Shaping a nanobody against a Vibrionaceae DUF3024 protein

The surface covered by this nanobody was a patch of strands and neighbouring loops on a DUF3024 domain-containing protein from Vibrionaceae. It offered aromatic and aliphatic side chains, exposed backbone and several lysines.

The target sequence: MTFSIEEKSDYEVAIKKLLENRAERAKSNGVDLGYRFKRHSIEIFECHPSELHEAGYFEFKVAKVTFVKTKQHWNIYRITGNLKWVSYRRCPGVVALNDALTVIEQDEDRLFWGVAC

The starting nanobody: QVQLVESGGGLVQPGGSLRLSCAASRSVSSFQGVGWYRQAPGKERESVASHLIVRPPDYADSVKGRFTISRDNAKNTVYLQMNSLKPEDTAVYYCTTREDVDSPESWGQGTQVTVSS

Folding the sequences together gives this model.
């Protein structure tokens, strides 16, 4: 199952605000910011230019948030050095998407963003 | 598929040093993640050191301050410098690489490190 069109529309407002708040740091470090819906998850990433990749860039995965319908909350995941999604220990889950995005934006532990800390 | 060949293992006295090398069949800078795992007899494989290309290296608490992971792009090689070795560091050490979170991990065949009087 995936998010509905209405759900995506609401979530995109919040996501785009996060990306706007980080846009200047991203630009000054030569990367673009993006997001992607996957089933009941939202992935946030940095696009890094790279001549070593056929597409000319690679996606550094900043964070993943997953809506858990049975619990009506969002799980927050970070990427490890071994490129695995793991629960974010400081704040593993929140009720509101905006709160999850605020946690990711603030990056108190410096565990989400690659460049522009 | 990338091939990984570890070397540099051996027998060393407590307090000694070893440098493990992991030669890759293509550029290590094309992988977002590189890492070292170890597995002692009767124990689960554990991450020792890892490095996402855009972030500082990460280490297991048991080796922090003693081990250093690095990459040499010119030689297509990943290193693990191991200082102040202890008997509990005895294990088979495996090199890993990964392009992104959605890609399979590549693994070497391992190199034995034995720390003993």
């Amino acid at each position: 199952m995936t998010f509905s069109i209405e759900e995506k529309s609401d979530y995109e407002v919040a996501i785009k605000k996060l990306l706007e708040n980080r846009a200047e740091r991203a630009k000054s470090n030569g990367v673009d910011l993006g997001y992607r819906f996957k089933r009941h998850s939202i992935e946030i990433f940095e696009c890094h230019p790279s001549e070593l990749h056929e597409a000319g860039y690679f996606e550094f995965k900043v964070a993943k948030v997953t809506f858990v319908k049975t619990k009506q909350h969002w799980n927050i995941y970070r990427i490890t050095g071994n490129l695995k999604w793991v629960s974010y220990r400081r704040c593993p889950g929140v009720v509101a998407l905006n709160d999850a995005l605020t946690v990711i934006e603030q990056d108190e532990d410096r565990l989400f963003w690659g460049v522009a800390c | 598929q990338v091939q990984l060949v570890e070397s540099g293992g051996g027998l060393v006295q407590p307090g000694g040093s070893l440098r493990l090398s992991c030669a890759a069949s293509r550029s290590v800078s094309s992988f977002q993640g590189v890492g070292w795992y170890r597995q002692a007899p009767g124990k689960e494989r554990e991450s020792v050191a890892s490095h996402l290309i855009v972030r500082p290296p990460d280490y297991a608490d048991s080796v922090k301050g003693r081990f250093t992971i690095s990459r040499d792009n010119a030689k297509n090689t990943v290193y693990l410098q191991m200082n102040s070795l202890k008997p509990e560091d005895t294990a088979v050490y495996y090199c890993t690489t990964r392009e992104d979170v959605d890609s399979p991990e590549s693994w070497g065949q391992g190199t034995q490190v034995t720390v003993s009087s």

All structures, and every verdict on whether a swap helped, hurt or preserved binding, were computed rather than measured. Each round altered the parent sequence, meaning the best design up to that point. Numbering is sequential along each chain and follows no antibody scheme.

Round 1 made the swap Asp102Gln in CDR3, where the aspartate formed a salt bridge with the target's Lys38. Set against the parent sequence, the variant was far inferior in predicted binding. Glutamine found no lasting partner, suggesting that a neutral amide could not replace a negative charge beside lysine.

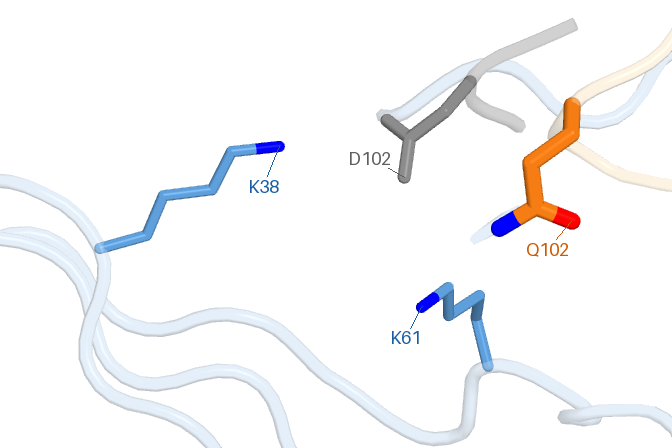
Asp102Gln near target Lys38 and Lys61, with the old side chain gray, the new one orange and target residues blue. Here and below, any dashes link polar atoms that lie close in one sampled model; the text counts only contacts that most of the models share.

Round 2 combined Arg55Lys in CDR2 with Arg98Ile in CDR3. Arg55 touched target Phe60 and Leu111 and hydrogen-bonded to the target backbone at Arg110, Leu111 and Trp113; Arg98 lay against target Leu83 and bonded to its backbone. Predicted binding improved, and both swaps were carried forward. Lys55 kept Phe60 and the Leu111 bond and reached target Gly114, Ile98 rested on Leu83, and binder Asp100 gained a salt bridge to target Lys61. Isoleucine plausibly suited its hydrophobic neighbour, but neither swap was tested alone.

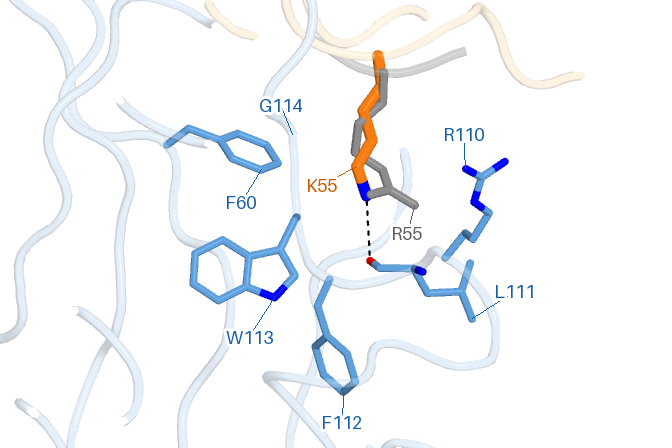
Arg55Lys beside target Phe60 and the stretch from Arg110 to Gly114.

Round 3 paired Ile53Arg in CDR2 with Ile98Gln, replacing side chains that contacted target Phe58 and Leu83, respectively. According to the prediction, the variant bound about as well as the parent sequence, which was retained. Both new residues kept those partners, perhaps through the methylene groups beneath their polar tips.

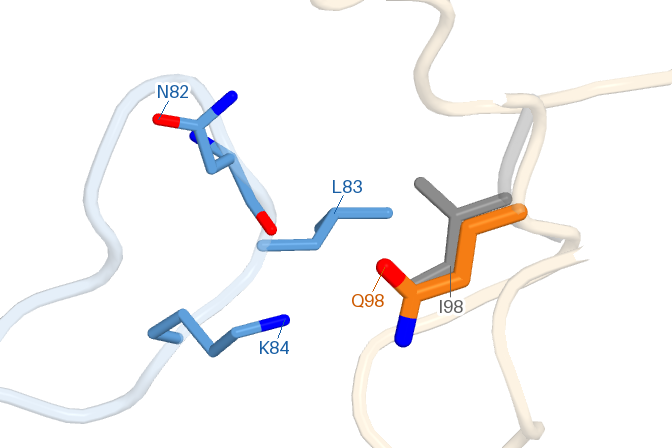
Ile98Gln beside target Asn82, Leu83 and Lys84.

Round 4 introduced Gly33Tyr in CDR1 and Glu99Leu in CDR3. The glycine only grazed target Leu83, and the glutamate had no stable target contact. With this pair, predicted binding suffered greatly. Tyr33 covered target Gly81, Asn82 and Leu83, and Leu99 brushed target His53, but binder Ser47 and Asp100 lost their bonds to target Asn82 and Lys61. This round alone could not assign the blame.

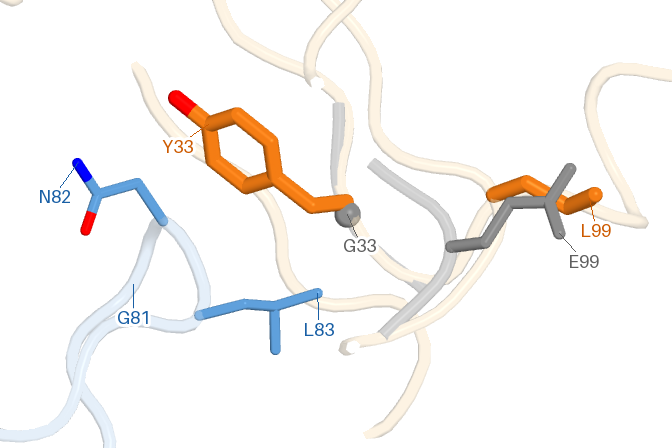
Gly33Tyr and Glu99Leu with target Gly81, Asn82 and Leu83.

Round 5 tried Ile53Ser with Asp100Thr in CDR3, changing the residues that met target Phe58 and Lys61. Compared with the parent sequence, its computed binding was far inferior. The binder could not be placed reliably, so its new contacts were unknown; lost charge, lost hydrophobic surface or both may have mattered.

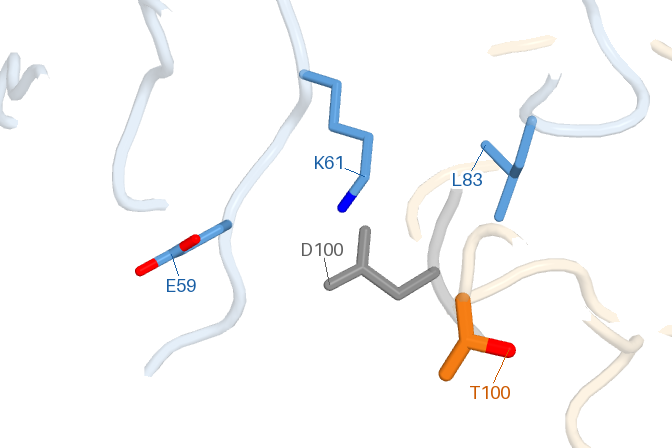
Asp100Thr near target Glu59, Lys61 and Leu83.

Round 6 made Asp100Phe alone, again replacing the partner of target Lys61. Modelled binding deteriorated sharply, and no dependable arrangement emerged. A bulky, uncharged ring was probably a poor substitute for a small acid facing lysine.

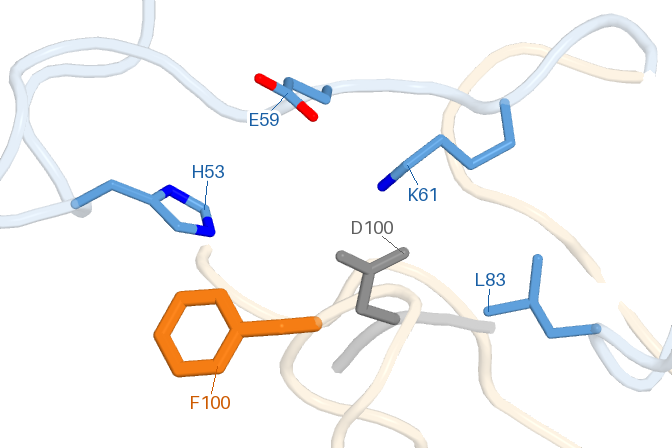
Asp100Phe laid onto the parent's pose, near target His53, Glu59, Lys61 and Leu83.

Round 7 joined Gln32Leu in CDR1 to Lys55Tyr. Gln32 touched target Phe58 and Leu83 and bonded to the backbone of target Glu59, while Lys55 met target Phe60, Gly114 and the Leu111 backbone. The variant was predicted to bind far worse than the parent sequence, and its placement was uncertain. Leucine's side chain cannot hydrogen-bond and tyrosine may have been too broad, so either could have been responsible.

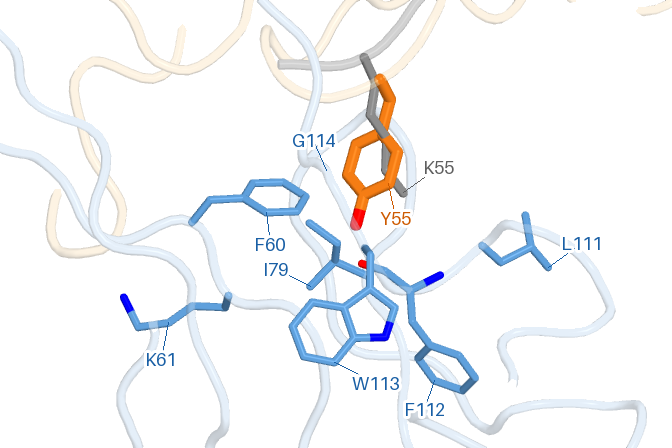
Lys55Tyr laid onto the parent's pose, near target Phe60, Leu111, Trp113 and Gly114.

Round 8 tested Val54Ile in CDR2, where valine nestled among target His48, Phe58, Phe60 and Gly114. Under this swap, expected binding suffered severely, leaving no trustworthy model of the complex. Isoleucine is only one carbon larger, which suggested a site with little spare room.

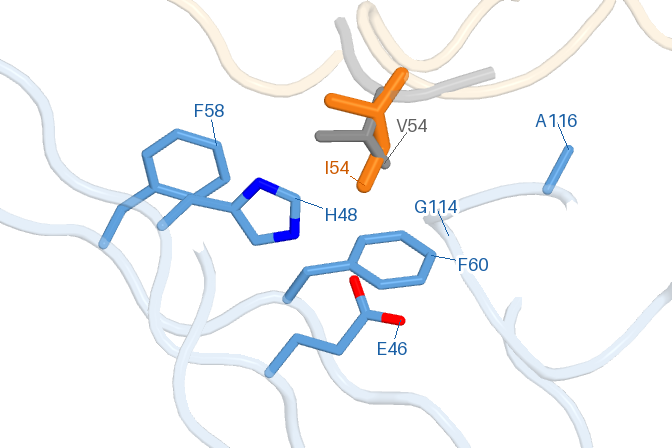
Val54Ile among target His48, Phe58, Phe60 and Gly114.

Round 9 combined Gly33His, at the edge of target Leu83, with Asp100Arg, at the salt bridge to target Lys61. Beside the parent sequence, the variant proved far inferior in predicted binding, with no reliable geometry. Repulsion between arginine and lysine was a plausible cause, although the histidine could not be cleared.

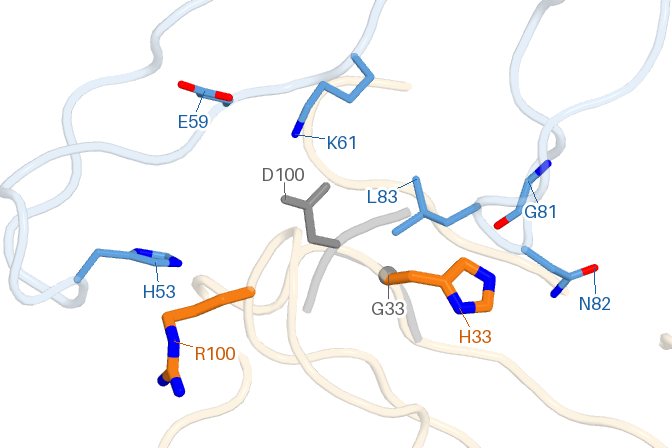
Asp100Arg and Gly33His laid onto the parent's pose, near target Lys61, Asn82 and Leu83.

Round 10 made Gly33Tyr alone, where glycine scarcely reached target Leu83. Predicted binding improved, and the swap entered the parent sequence. The ring lay against target Asn82 and Leu83, probably filling unused space. Binder Ser29 gained contacts with target Leu52 and His53, and binder Asp102 a bridge to target Lys61, although framework Tyr37 and Ser47 released Asn82. In hindsight, Glu99Leu appeared to have spoiled round 4, for reasons its own contacts did not explain.

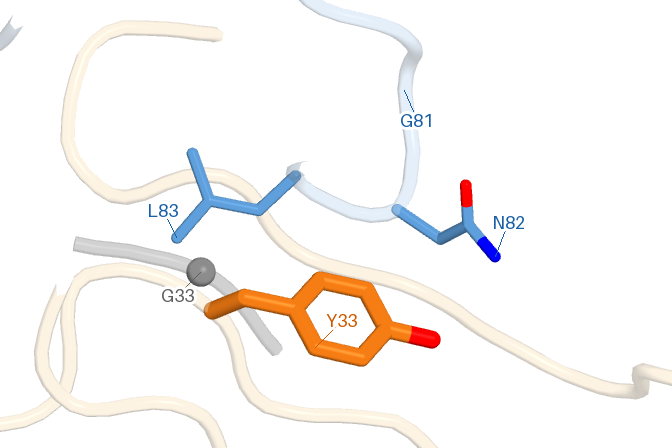
Gly33Tyr beside target Gly81, Asn82 and Leu83.

Round 11 introduced Leu52Tyr in the binder's CDR2, where leucine sat against target Phe60, Gly81 and Leu83. By the prediction, this variant bound far worse than the parent sequence and could not be positioned with confidence. The long, rigid ring probably did not fit the space that leucine occupied.

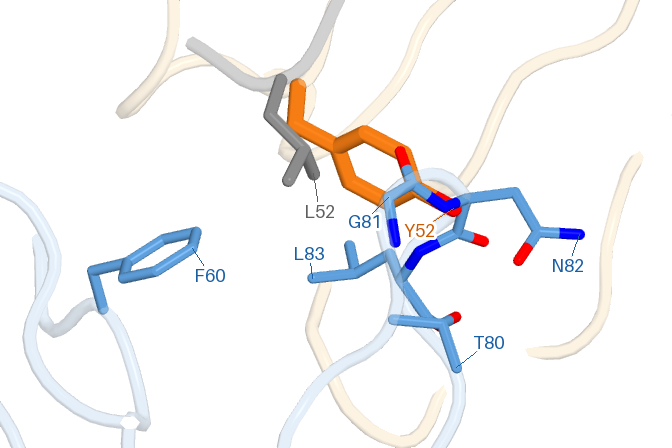
Binder Leu52Tyr laid onto the parent's pose, near target Phe60, Gly81 and Leu83.

Round 12 tried Ser50Tyr in CDR2, where serine lightly touched target Gly81. Here computed binding suffered. Tyrosine made fuller contact with Gly81, but binder Glu105 lost its salt bridge to target Lys84, perhaps because the added bulk shifted the binder.

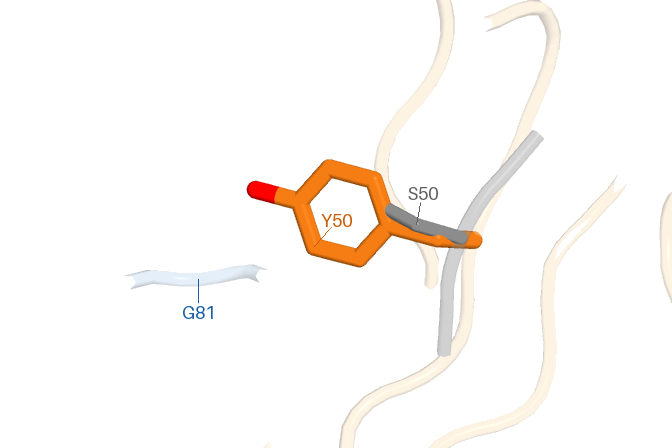
Ser50Tyr beside target Gly81.

Round 13 made Tyr33Asn, replacing the ring that covered target Asn82 and Leu83. Weighed against the parent sequence, its modelled binding was far inferior. Asparagine kept Leu83 and bonded to the backbone of target Gly81, but left Asn82, and binder Asp102 lost its bridge to target Lys38. The new hydrogen bond apparently could not repay those losses.

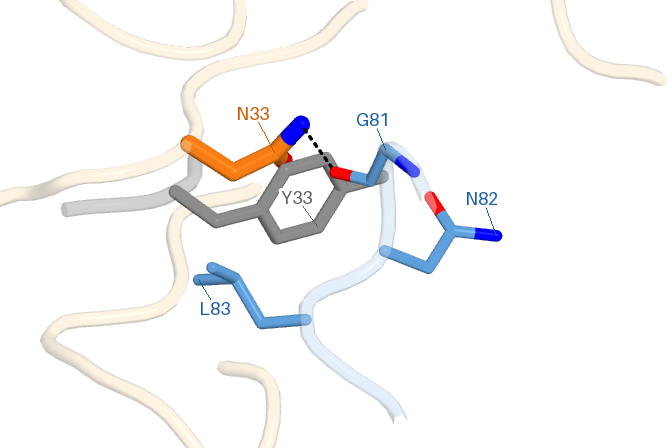
Tyr33Asn beside target Gly81, Asn82 and Leu83.

Round 14 paired Ser30Thr in CDR1 with Val54Met. The serine skimmed target His53, and the valine contacted target His48, Phe58 and Phe60. Predicted binding deteriorated greatly, and the complex was left ill-defined. Crowding by methionine would agree with round 8, though the two swaps were not separated.

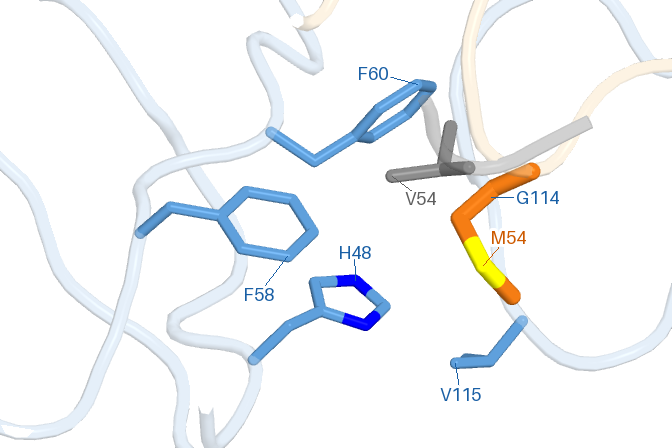
Val54Met among target His48, Phe58 and Phe60.

Round 15 combined Ser29Leu in CDR1 with Val54Leu at that same aromatic cluster. Ser29 touched target Leu52, bonded to its backbone, and used its own backbone to bond with target His53. The prediction had this variant binding far worse than the parent sequence. Leu29 still touched target Leu52 but lacked the hydrogen bonds, while Leu54 no longer met target Phe58. Either loss could have contributed.

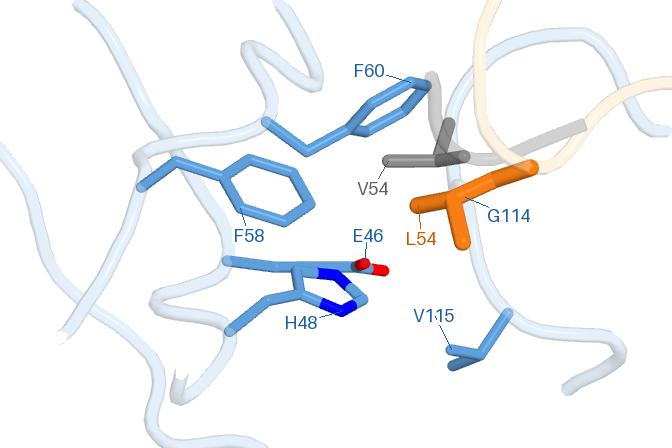
Val54Leu among target His48, Phe58 and Phe60.

Round 16 tested binder Leu52Met, at the contact with target Phe60, Gly81 and Leu83. With methionine there, computed binding suffered heavily. It kept the same partners, so local contacts did not explain the drop, although elsewhere target Lys61 switched from binder Asp102 to Asp100 and binder Val101 left target Lys84. Leucine's branched shape may have mattered.

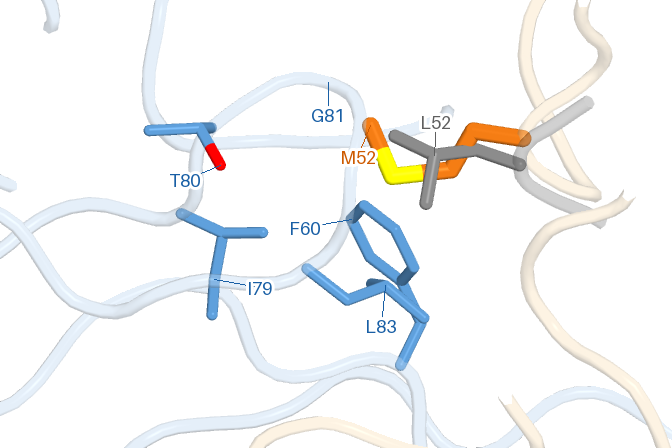
Binder Leu52Met beside target Phe60, Gly81 and Leu83.

Round 17 made Tyr33Phe, removing the hydroxyl from the ring over target Asn82 and Leu83. Set against the parent sequence, its predicted binding was essentially indistinguishable, and tyrosine stayed. Phenylalanine preserved the contacts, implying that the ring did the useful work.

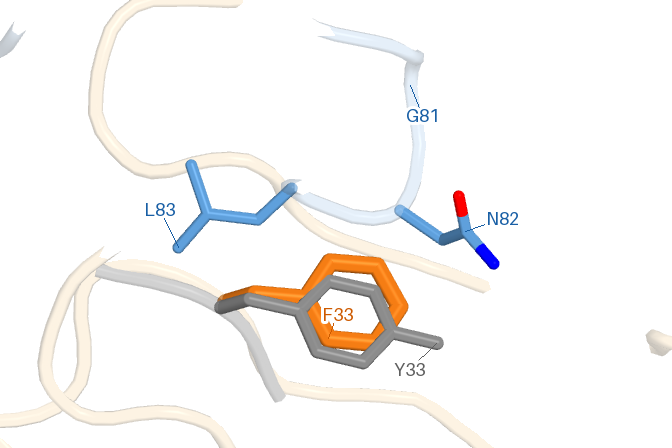
Tyr33Phe beside target Gly81, Asn82 and Leu83.

Round 18 introduced Ile98Trp, where isoleucine leaned on target Leu83. Expected binding deteriorated steeply, without a credible bound arrangement. Since arginine, isoleucine and glutamine had all been accommodated, the wide indole ring was probably too bulky.

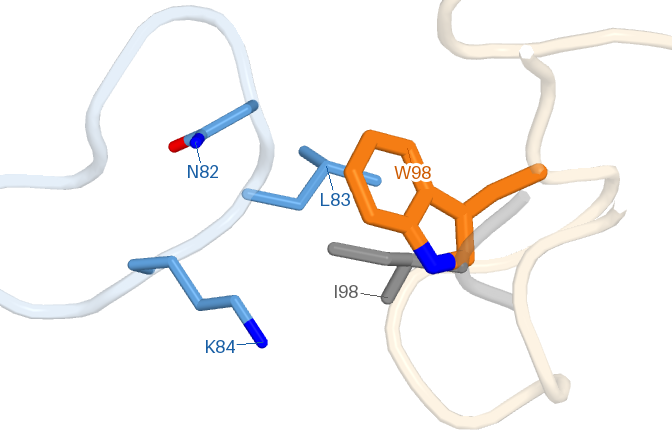
Ile98Trp beside target Asn82, Leu83 and Lys84.

Round 19 joined Ser29Arg to Asp102Gln. Ser29 held target Leu52 and His53, while Asp102 bridged target Lys38 and Lys61 despite lying near the target's like-charged Glu43. The variant was predicted to bind far worse than the parent sequence, and its contacts could not be established. Removing the acid had been costly in round 1, but the arginine may have added to the damage.

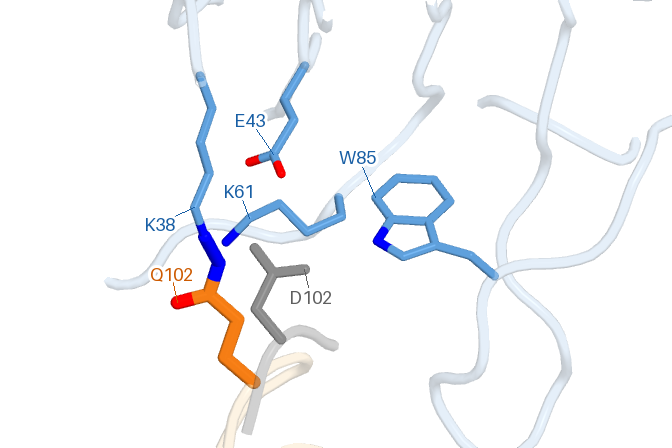
Asp102Gln near target Lys38, Glu43, Lys61 and Trp85.

The best design overall came from round 10 and carried Gly33Tyr, Arg55Lys and Arg98Ile. It was predicted to bind far better than the starting nanobody, with a confidently modelled interface.

Its sequence: QVQLVESGGGLVQPGGSLRLSCAASRSVSSFQYVGWYRQAPGKERESVASHLIVKPPDYADSVKGRFTISRDNAKNTVYLQMNSLKPEDTAVYYCTTIEDVDSPESWGQGTQVTVSS

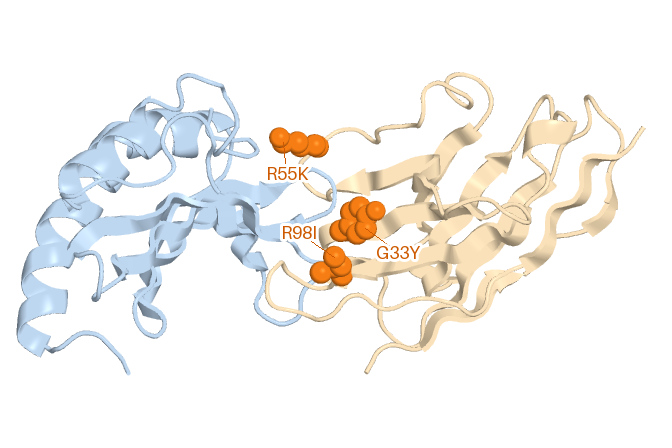
The final complex, with the target pale blue, the binder pale orange and side chains that differ from the start as orange spheres.

Taken together, the predictions favored a closely fitted hydrophobic centre over target Phe58, Phe60 and Leu83. On the binder, that meant leucine at 52, valine at 54, and tyrosine or phenylalanine at 33 to cover target Asn82 and Leu83. Binder positions 53 and 98 accepted isoleucine or, in combination, arginine and glutamine. Binder Val101 also lay against target Ile79, Leu83 and Trp85, but was never varied.

Around that centre, the predictions favored acids facing the target's lysines, most clearly binder Asp100 and Asp102, with the untested Glu105 pairing with target Lys84. They also supported keeping binder Glu99 and, less certainly, the hydrogen-bonding Ser29 and Gln32. The changes to avoid were removing those acids, enlarging position 54, reshaping position 52, and placing large rings at 50 or 98.